The target was a tail fiber protein.

Target sequence: MIERENVNVMVELGDRVKVDNPVDLQLKLNQLGQRLVDRLPTGYNVKLVRDGQFSFLLGIISQRGIVEQQFGIQWNPVSKFVTWAGVL

Starting antibody Fv, numbered sequentially along each chain: VH: QVQLQQSGDDLVKPGASVKLSCKASGYTFSDSPMDWIKQRPGQGLEWIGRIYIGNGETYYNEIFKGKATLTVDISSSTAYIQLSSLSSEDSAVYFCARNNFGRGKLRYWGQGTSVTVSS VL: DIQMTQSPASLSASVGETVTITCRTSGDIRLFLAWYQQKQGKSPQLLVYNADNLADGVPSRFSGSGSVTQYTLKISSLQPEDFGNYYCQHYTFLSSTFGGGTKVEIK

Co-folded model of the target and the binder:
Amino acid sequence: MIERENVNVMVELGDRVKVDNPVDLQLKLNQLGQRLVDRLPTGYNVKLVRDGQFSFLLGIISQRGIVEQQFGIQWNPVSKFVTWAGVL
Amino acid sequence: QVQLQQSGDDLVKPGASVKLSCKASGYTFSDSPMDWIKQRPGQGLEWIGRIYIGNGETYYNEIFKGKATLTVDISSSTAYIQLSSLSSEDSAVYFCARNNFGRGKLRYWGQGTSVTVSS
Amino acid sequence: DIQMTQSPASLSASVGETVTITCRTSGDIRLFLAWYQQKQGKSPQLLVYNADNLADGVPSRFSGSGSVTQYTLKISSLQPEDFGNYYCQHYTFLSSTFGGGTKVEIK
Repeated sequence: MIERENVNVMVELGDRVKVDNPVDLQLKLNQLGQRLVDRLPTGYNVKLVRDGQFSFLLGIISQRGIVEQQFGIQWNPVSKFVTWAGVL
Repeated sequence: QVQLQQSGDDLVKPGASVKLSCKASGYTFSDSPMDWIKQRPGQGLEWIGRIYIGNGETYYNEIFKGKATLTVDISSSTAYIQLSSLSSEDSAVYFCARNNFGRGKLRYWGQGTSVTVSS
Repeated sequence: DIQMTQSPASLSASVGETVTITCRTSGDIRLFLAWYQQKQGKSPQLLVYNADNLADGVPSRFSGSGSVTQYTLKISSLQPEDFGNYYCQHYTFLSSTFGGGTKVEIK
């Protein structure tokens, strides 16, 4: 069971990611996912799926393959920052 | 106005294949994934799969692997499902549905296409 | 894989009554659950998402609740247009599963 604290750390890390060129979005967000994996219990994984030009889904997956949490992530082409699209 | 216009109903023979279309309008096609749902007469909804249009990745319900193939043509804003080796169990209404809330919930649906597999 | 058990399979009720439909899951689905209404010959319509959020344009007599493995859709003061079929859906970015459905009929 993933604690709310891990979700808050994920949002905070995402809010600090600036990407000047959209061609780097996948790489920068993969790096964000790896930082989250480092804070999760052993055997948990993070999967990133691009679902639009500037939007992504990030899921936290248990050892058993169950999606425990999922988040929307949006890149803002004006501010150049990655922001959460909301925990929908 | 978001609209999903599905192709006309089909009557097909056992063993054949059919390709159904779902033309999207009123939004940027590649910004939302497309789901496909089956409903046999008088039965419930079965999720077939999803295609993430921006990257081409597909995810299938295990029971439809080998039966259904999801594709898109971005230039025409059209999603497709191909159903192979048709049998009477494939006679159903097939819906396409767009999701943009919570990455899997389905707010906008096509009108459905009825496929009838004749014996 | 998450198994979905929706109950009851059917119910009969009079206009003005309150009805409740339940969806049970085999594991914690973290509120990733939606409810749909489908009238005969029509496409399903989203009612509730994220377990308790009403979709735009849905009357306030519909409400969702629940957590972990048990979720409910409540229809207060049932209206003639509410008769039809109802489905729960568990959704993730990888997959979806629908419940078996509940037919709501006039008593």

All structures and outcomes described here came from computational prediction rather than measurement, and real binding may differ.

The first mutant combined heavy D31S + Y52F with light N50I + L94R. In the starting design, which served as the reference, heavy Asp31 hydrogen-bonded to the backbone of target Gln53, and heavy Tyr52 lay against target Val49, Asp51 and Leu57. Light Asn50 grazed target Leu88, while light Leu94 rested on target Lys47 and Val67. The mutant's predicted binding underperformed the reference. It could not be placed reliably on the target. Losing Asp31's hydrogen bond or putting arginine beside Lys47 may have hurt, but the mutations could not be judged separately.

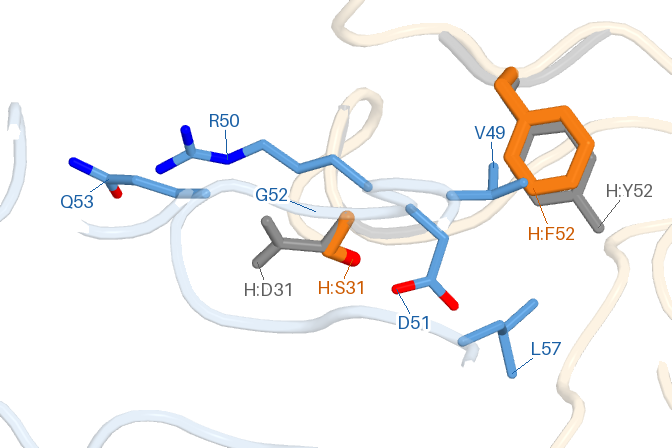
Heavy Y52F and D31S, laid onto the reference pose near target Val49, Asp51, Gln53 and Leu57, with old side chains gray, new ones orange and target residues blue. Throughout, dashed lines are the polar contacts of just the one model drawn; the text counts only contacts that most of the models share.

Heavy G54S added a small polar side chain in CDR-H2, where glycine had made no consistent target contact. Against the reference, it was predicted to leave binding about the same. The serine touched target Gly52 and hydrogen-bonded to the backbones of target Arg50 and Gly52. Such bonds may only replace bonds to water, and the mutation was not kept.

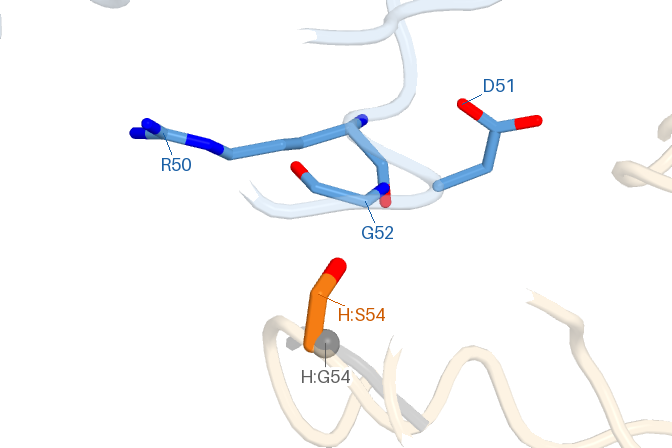
Heavy G54S beside target Arg50, Asp51 and Gly52.

Next came heavy S30R + Y59V with light R30H + F93R. Heavy Ser30 had brushed target Asp51 and Gly52, and heavy Tyr59 had leaned on target Lys47. Light Arg30 had contacted target Met1, Glu68 and the Ile2 backbone. Light Phe93 had covered target Lys47, Val49, Leu57, Gly59 and Val67, with its backbone bonded to target Gln70. The predicted effect was to weaken binding. No dependable pose emerged. Placing a charge on the largely nonpolar patch beneath Phe93 was a plausible cause, though it was not tested alone.

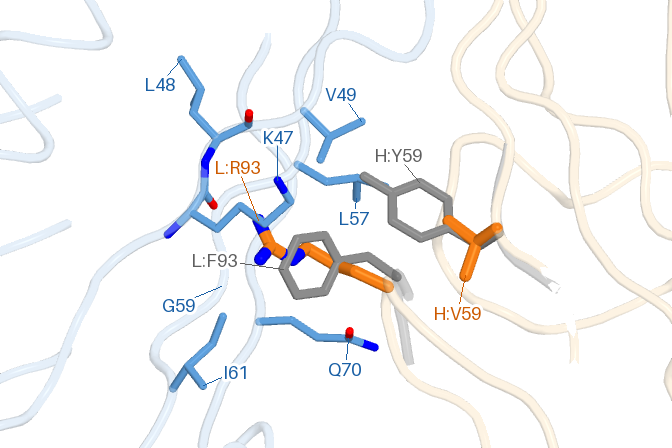
Light F93R and heavy Y59V, laid onto the reference pose near target Lys47, Val49, Leu57 and Gly59.

Heavy R103Q removed a charge from CDR-H3, where the arginine had rested against target Leu57. Predicted binding paralleled the reference. The glutamine only skimmed target Leu57, Gln70, Ala85 and Gly86, and light Asp28 lost contact with target Met1. Neither original contact seemed essential, and the reference stood.

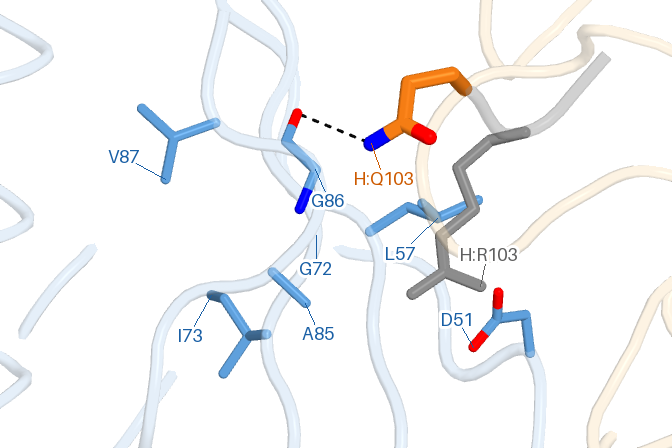
Heavy R103Q near target Leu57, Ala85 and Gly86.

Heavy D31G + light L94I removed the side chain bonded to target Gln53 and reshaped the one touching target Lys47 and Val67. The pair was predicted to make the antibody a poorer binder, with no well-defined position on the target. Either the missing carboxylate or isoleucine's branching close to the backbone could have been responsible.

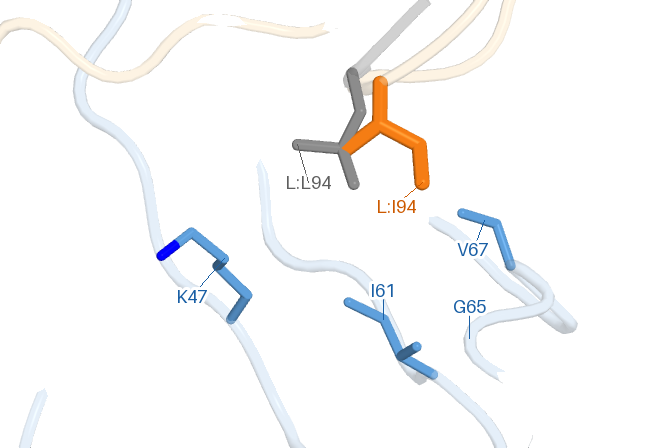
Light L94I near target Lys47, Ile61 and Val67.

Heavy S30T added a methyl group to a CDR-H1 serine that lightly touched target Asp51 and Gly52. Its computed effect was to leave binding essentially as it was. Threonine made the same faint contacts, suggesting that the methyl had little to press against, and the reference was retained.

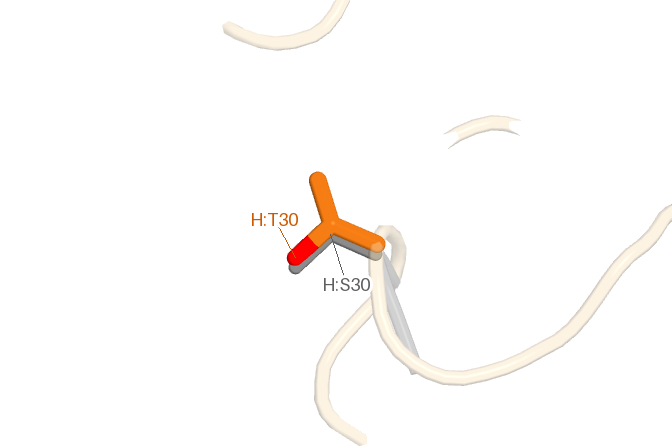
Heavy S30T, with no target residue close enough to be drawn.

Heavy G102L introduced a hydrophobic side chain at a CDR-H3 position with no lasting target contact. The mutant roughly matched the reference in predicted binding. Leucine reached target Gly72 and Ala85, heavy Pro33 met target Asp51, and heavy Phe101 met target Leu57, while light Asp28 left target Met1. The contacts did not explain why the added packing brought no gain, and the mutation was set aside.

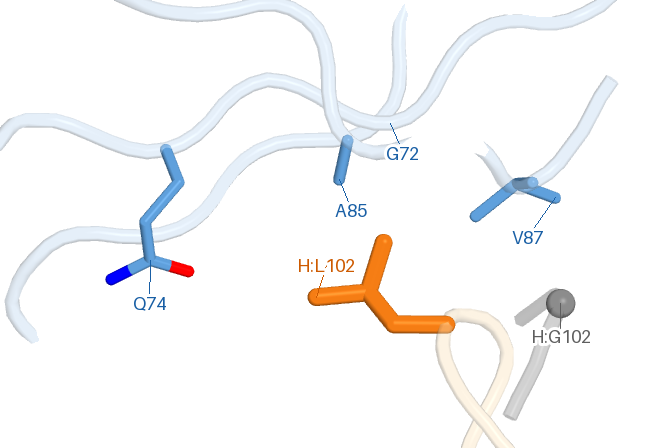
Heavy G102L near target Gly72, Gln74 and Ala85, with the old binder laid onto the new pose.

Heavy D31K reversed the charge of the CDR-H1 residue that hydrogen-bonded to the target Gln53 backbone. It was predicted to yield a poorer binder than the reference, and its placement became uncertain. This single mutation showed that the position was sensitive. Aspartate can accept a hydrogen bond from a backbone amide, which lysine cannot do and the earlier serine and glycine were presumably too short to do.

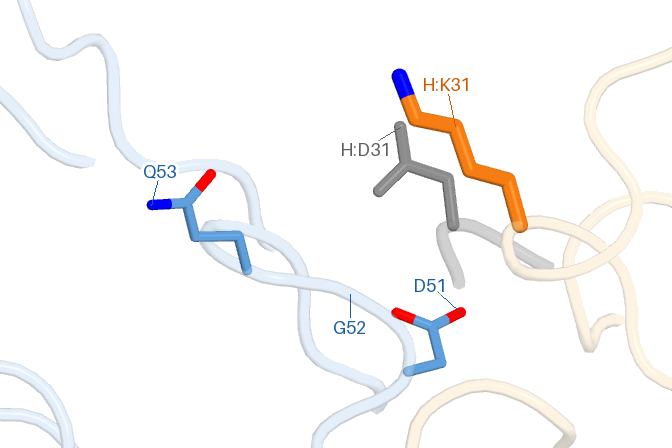
Heavy D31K near target Asp51, Gly52 and Gln53.

Heavy S30T + light R30N paired the threonine near target Asp51 and Gly52 with a replacement for the arginine touching target Met1, Ile2 and Glu68. The expected effect on binding was negligible. Threonine again made only glancing contact, while asparagine stayed against target Glu68 and hydrogen-bonded to the target Val67 backbone. One polar contact apparently substituted for another, and the reference did not change.

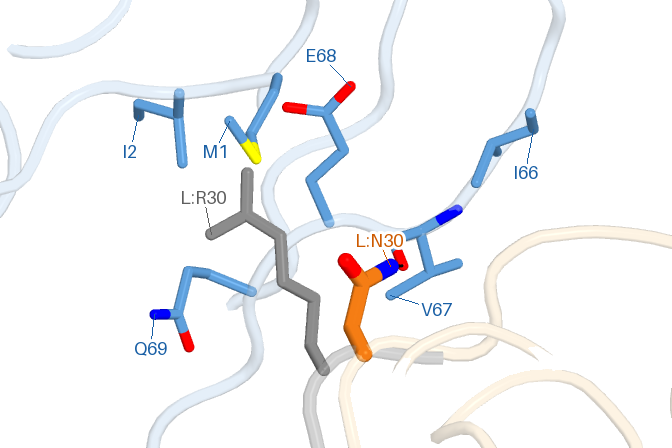
Light R30N near target Met1, Ile2, Val67 and Glu68.

Heavy R103Q + light R30N replaced both the arginine on target Leu57 and the one by target Met1, Ile2 and Glu68. Modelled binding was on a par with the reference. Glutamine grazed target Gln70, Gly72, Gly86 and Val87, and asparagine bonded to the backbones of target Val67 and Glu68. Neither positive charge appeared necessary, but the pair was not adopted.

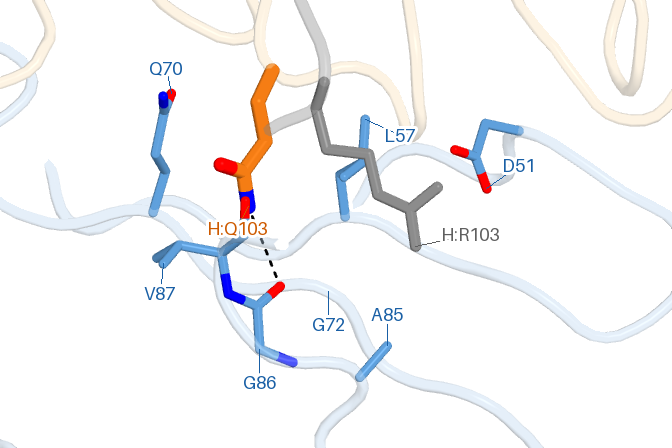
Heavy R103Q near target Leu57, Gln70, Gly72, Gly86 and Val87.

Heavy Y52R exchanged the CDR-H2 ring lying on target Val49, Asp51 and Leu57 for a flexible, charged side chain. Against the reference, it was predicted to leave a poorer binder, and no trustworthy pose was found. Although arginine might have paired with Asp51, the neighboring valine and leucine probably suited tyrosine's flat ring better.

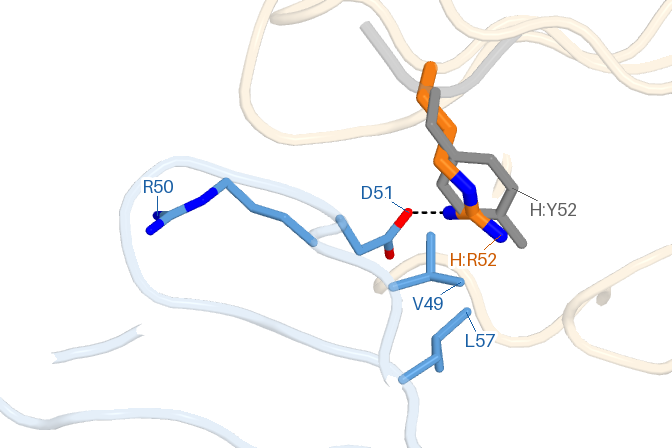
Heavy Y52R near target Val49, Asp51 and Leu57.

Heavy G54S + light F93L changed the CDR-H2 glycine, which lacked steady contacts, and the CDR-L3 ring covering target Lys47, Val49, Leu57, Gly59 and Val67. Together they were predicted to strengthen binding, and the mutant became the reference. Leucine kept the same neighbors and the backbone bond to target Gln70, while serine merely brushed target Arg50.

The surrounding interface shifted. Light Tyr91 gained a backbone bond to target Gln70, and heavy Asp31 and Pro33 met target Gly52 and Asp51, respectively. Heavy Tyr52 left target Asp51, and heavy Tyr59 and light Leu94 no longer lay against target Lys47. Since G54S alone had been neutral, F93L was the likelier contributor, perhaps because a smaller hydrophobic side chain let the antibody settle more closely.

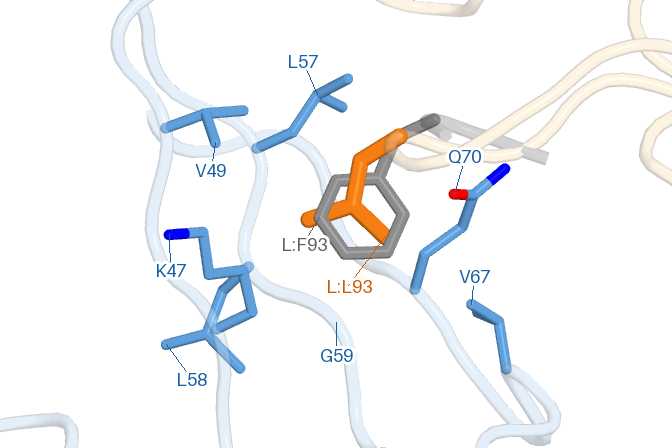
Light F93L among target Lys47, Val49, Leu57, Gly59, Val67 and Gln70.

Heavy S30T + S32Y + G102L was then combined with light F32Y. In the reference, heavy Ser30 had no regular partner, heavy Ser32 grazed target Asp51, and the heavy Gly102 backbone bonded to that same aspartate. Light Phe32 lay against target Gln70. The mutant outperformed the reference in predicted binding, and all four mutations were carried forward.

Heavy Thr30 brushed target Arg50, and heavy Tyr32 covered target Asp51 and Gly52, while heavy Pro33 lost its Asp51 contact. Heavy Leu102 kept the backbone bond and reached target Gly72 and Ala85, and heavy Phe101 added its own backbone bond to Asp51. Light Tyr32 hydrogen-bonded to the backbones of target Gln70 and Val87, and light Leu31 and Asn50 also met Val87. S30T and G102L had each been neutral in the starting design, so the tyrosines were attractive explanations, one adding surface and the other a hydroxyl, but neither was isolated.

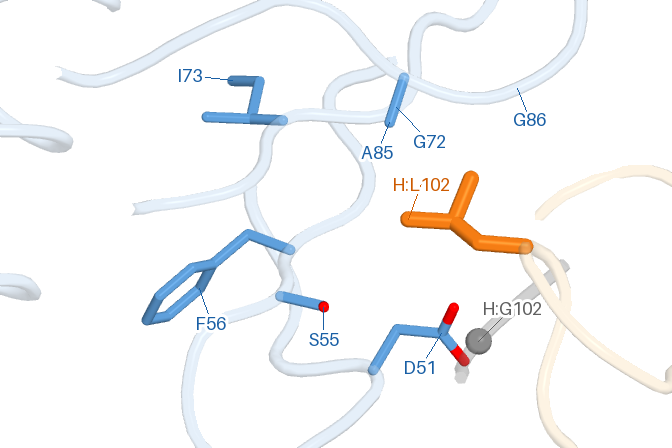
Heavy G102L near target Asp51, Gly72 and Ala85, with the old binder laid onto the new pose.

Heavy N99G removed a CDR-H3 side chain that had only marginal contact with target Asp51. It was predicted to make a better binder and became the new reference. Glycine remained marginal, but heavy Pro33 and Asn100 now pressed against Asp51. Heavy Leu102 gained target Gln74 while giving up target Gly72 and its bond to Asp51. The benefit was probably indirect, with glycine's small size and flexibility letting the loop rearrange.

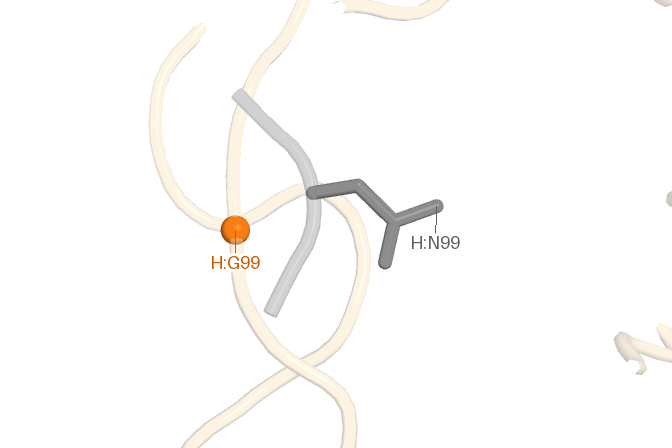
Heavy N99G, with no target residue close enough to be drawn.

Heavy F101R + light L31G altered two hydrophobic residues. Heavy Phe101 had rested on target Leu57 and Gln70 with its backbone bonded to target Asp51, and light Leu31 had touched target Val87. The pair was predicted to weaken binding greatly. Arginine only skimmed target Asp51, Ser55 and Gln74, and glycine made no stable contact. Heavy Asn100 and Leu102 also lost their packing. A new salt bridge between light Arg30 and target Glu3 apparently could not offset the lost nonpolar contacts, though each mutation's share was unknown.

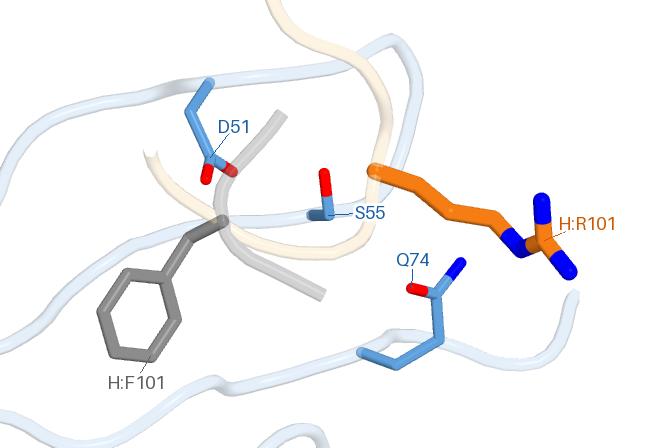
Heavy F101R near target Asp51, Ser55 and Gln74, with the old binder laid onto the new pose.

Heavy N100A shortened the CDR-H3 residue lying against target Asp51. Its predicted binding fell below that of the reference. Alanine hardly reached Asp51, and light Arg30 lost a hydrogen bond to target Gln69, although light Thr92 gained contact with target Gln70. Asparagine's longer, polar side chain probably suited the aspartate better.

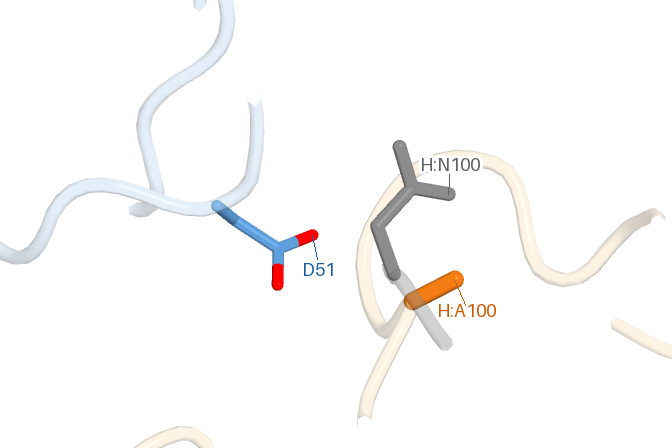
Heavy N100A beside target Asp51.

Heavy T30D + D31I + E57K was joined by light Y91A. Heavy Thr30 had grazed target Arg50, and heavy Asp31 had lain against target Gly52 and Gln53, bonding backbone to backbone with Gly52. Heavy Glu57 had formed a salt bridge with target Lys47, and the light Tyr91 backbone had bonded to target Gln70. The result was predicted to be a far poorer binder, without a credible pose. Turning a salt bridge into a lysine facing a lysine was a likely liability, as was replacing Asp31, but no single cause could be assigned.

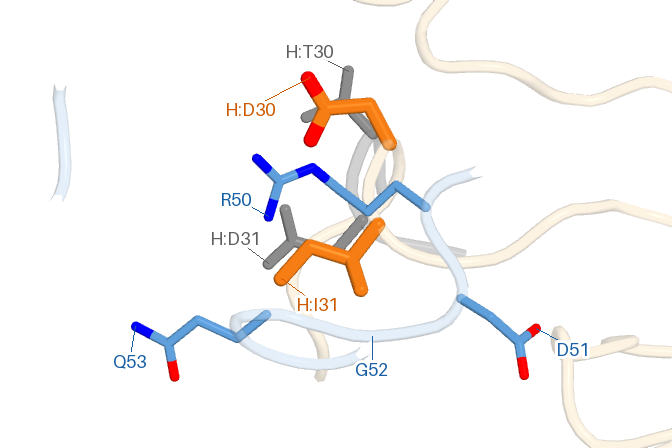
Heavy D31I and T30D, laid onto the reference pose near target Arg50, Asp51, Gly52 and Gln53.

Light Y91L replaced a CDR-L3 tyrosine whose link to the target was a backbone hydrogen bond with Gln70. Its predicted effect was to weaken binding. That bond survived, but CDR-H3 contacts shifted. Heavy Asn100, Phe101 and Leu102 lost their packing with target Asp51, Gln70 and Ala85, respectively, while Phe101 and Leu102 made new contacts with Asp51 and Leu102 regained target Gly72. The tyrosine ring may therefore have supported the neighboring heavy-chain loop.

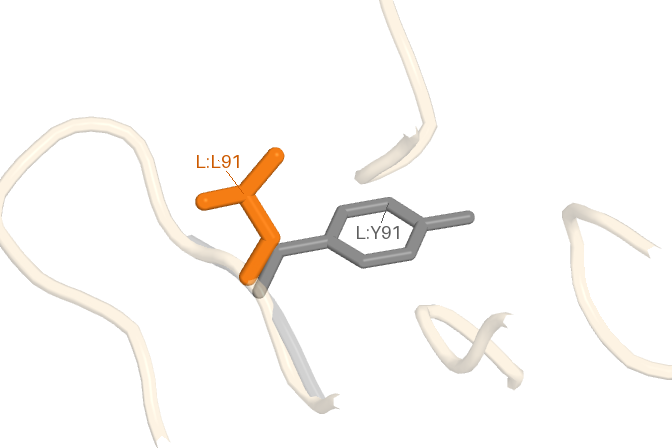
Light Y91L, with no target residue close enough to be drawn.

The best design overall carried heavy S30T + S32Y + G54S + N99G + G102L and light F32Y + F93L. It was predicted to bind far better than the starting antibody, with moderate confidence in the modelled interface.

Final sequence: VH: QVQLQQSGDDLVKPGASVKLSCKASGYTFTDYPMDWIKQRPGQGLEWIGRIYISNGETYYNEIFKGKATLTVDISSSTAYIQLSSLSSEDSAVYFCARGNFLRGKLRYWGQGTSVTVSS VL: DIQMTQSPASLSASVGETVTITCRTSGDIRLYLAWYQQKQGKSPQLLVYNADNLADGVPSRFSGSGSVTQYTLKISSLQPEDFGNYYCQHYTLLSSTFGGGTKVEIK

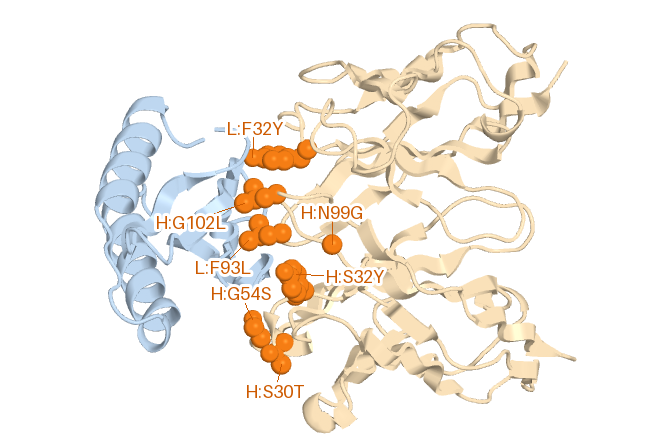
The final complex, with the target pale blue, the binder pale orange and side chains that differ from the start shown as orange spheres.

Taken together, the predictions favored hydrophobic cover for the target's strands, surrounded by well-placed polar contacts. Leucine at light 93 suited the patch formed by target Lys47, Val49, Leu57, Gly59 and Val67, with heavy Tyr52 on Val49 and heavy Phe101 on Leu57. Around target Asp51, Gly52 and Gln53, the preferred set was heavy Asp31, Tyr32 and Asn100, helped by a small, flexible glycine at heavy 99. Target Gln70 bonded to the backbones of light Tyr91 and Leu93, and light Tyr32 linked it to target Val87. Target Lys47 was matched by acidic heavy Glu57 and a hydrogen bond from heavy Tyr59.

The predictions argued against positive charge at heavy 31 or 52, trimming heavy Asn100, and exchanging the ring at light 91 for leucine. On the weaker evidence of combined mutants, they also disfavored positive charge at light 93 or heavy 57 and 101. Heavy 30 and 103 and light 30 tolerated small or neutral polar residues, but those changes offered no predicted gain by themselves.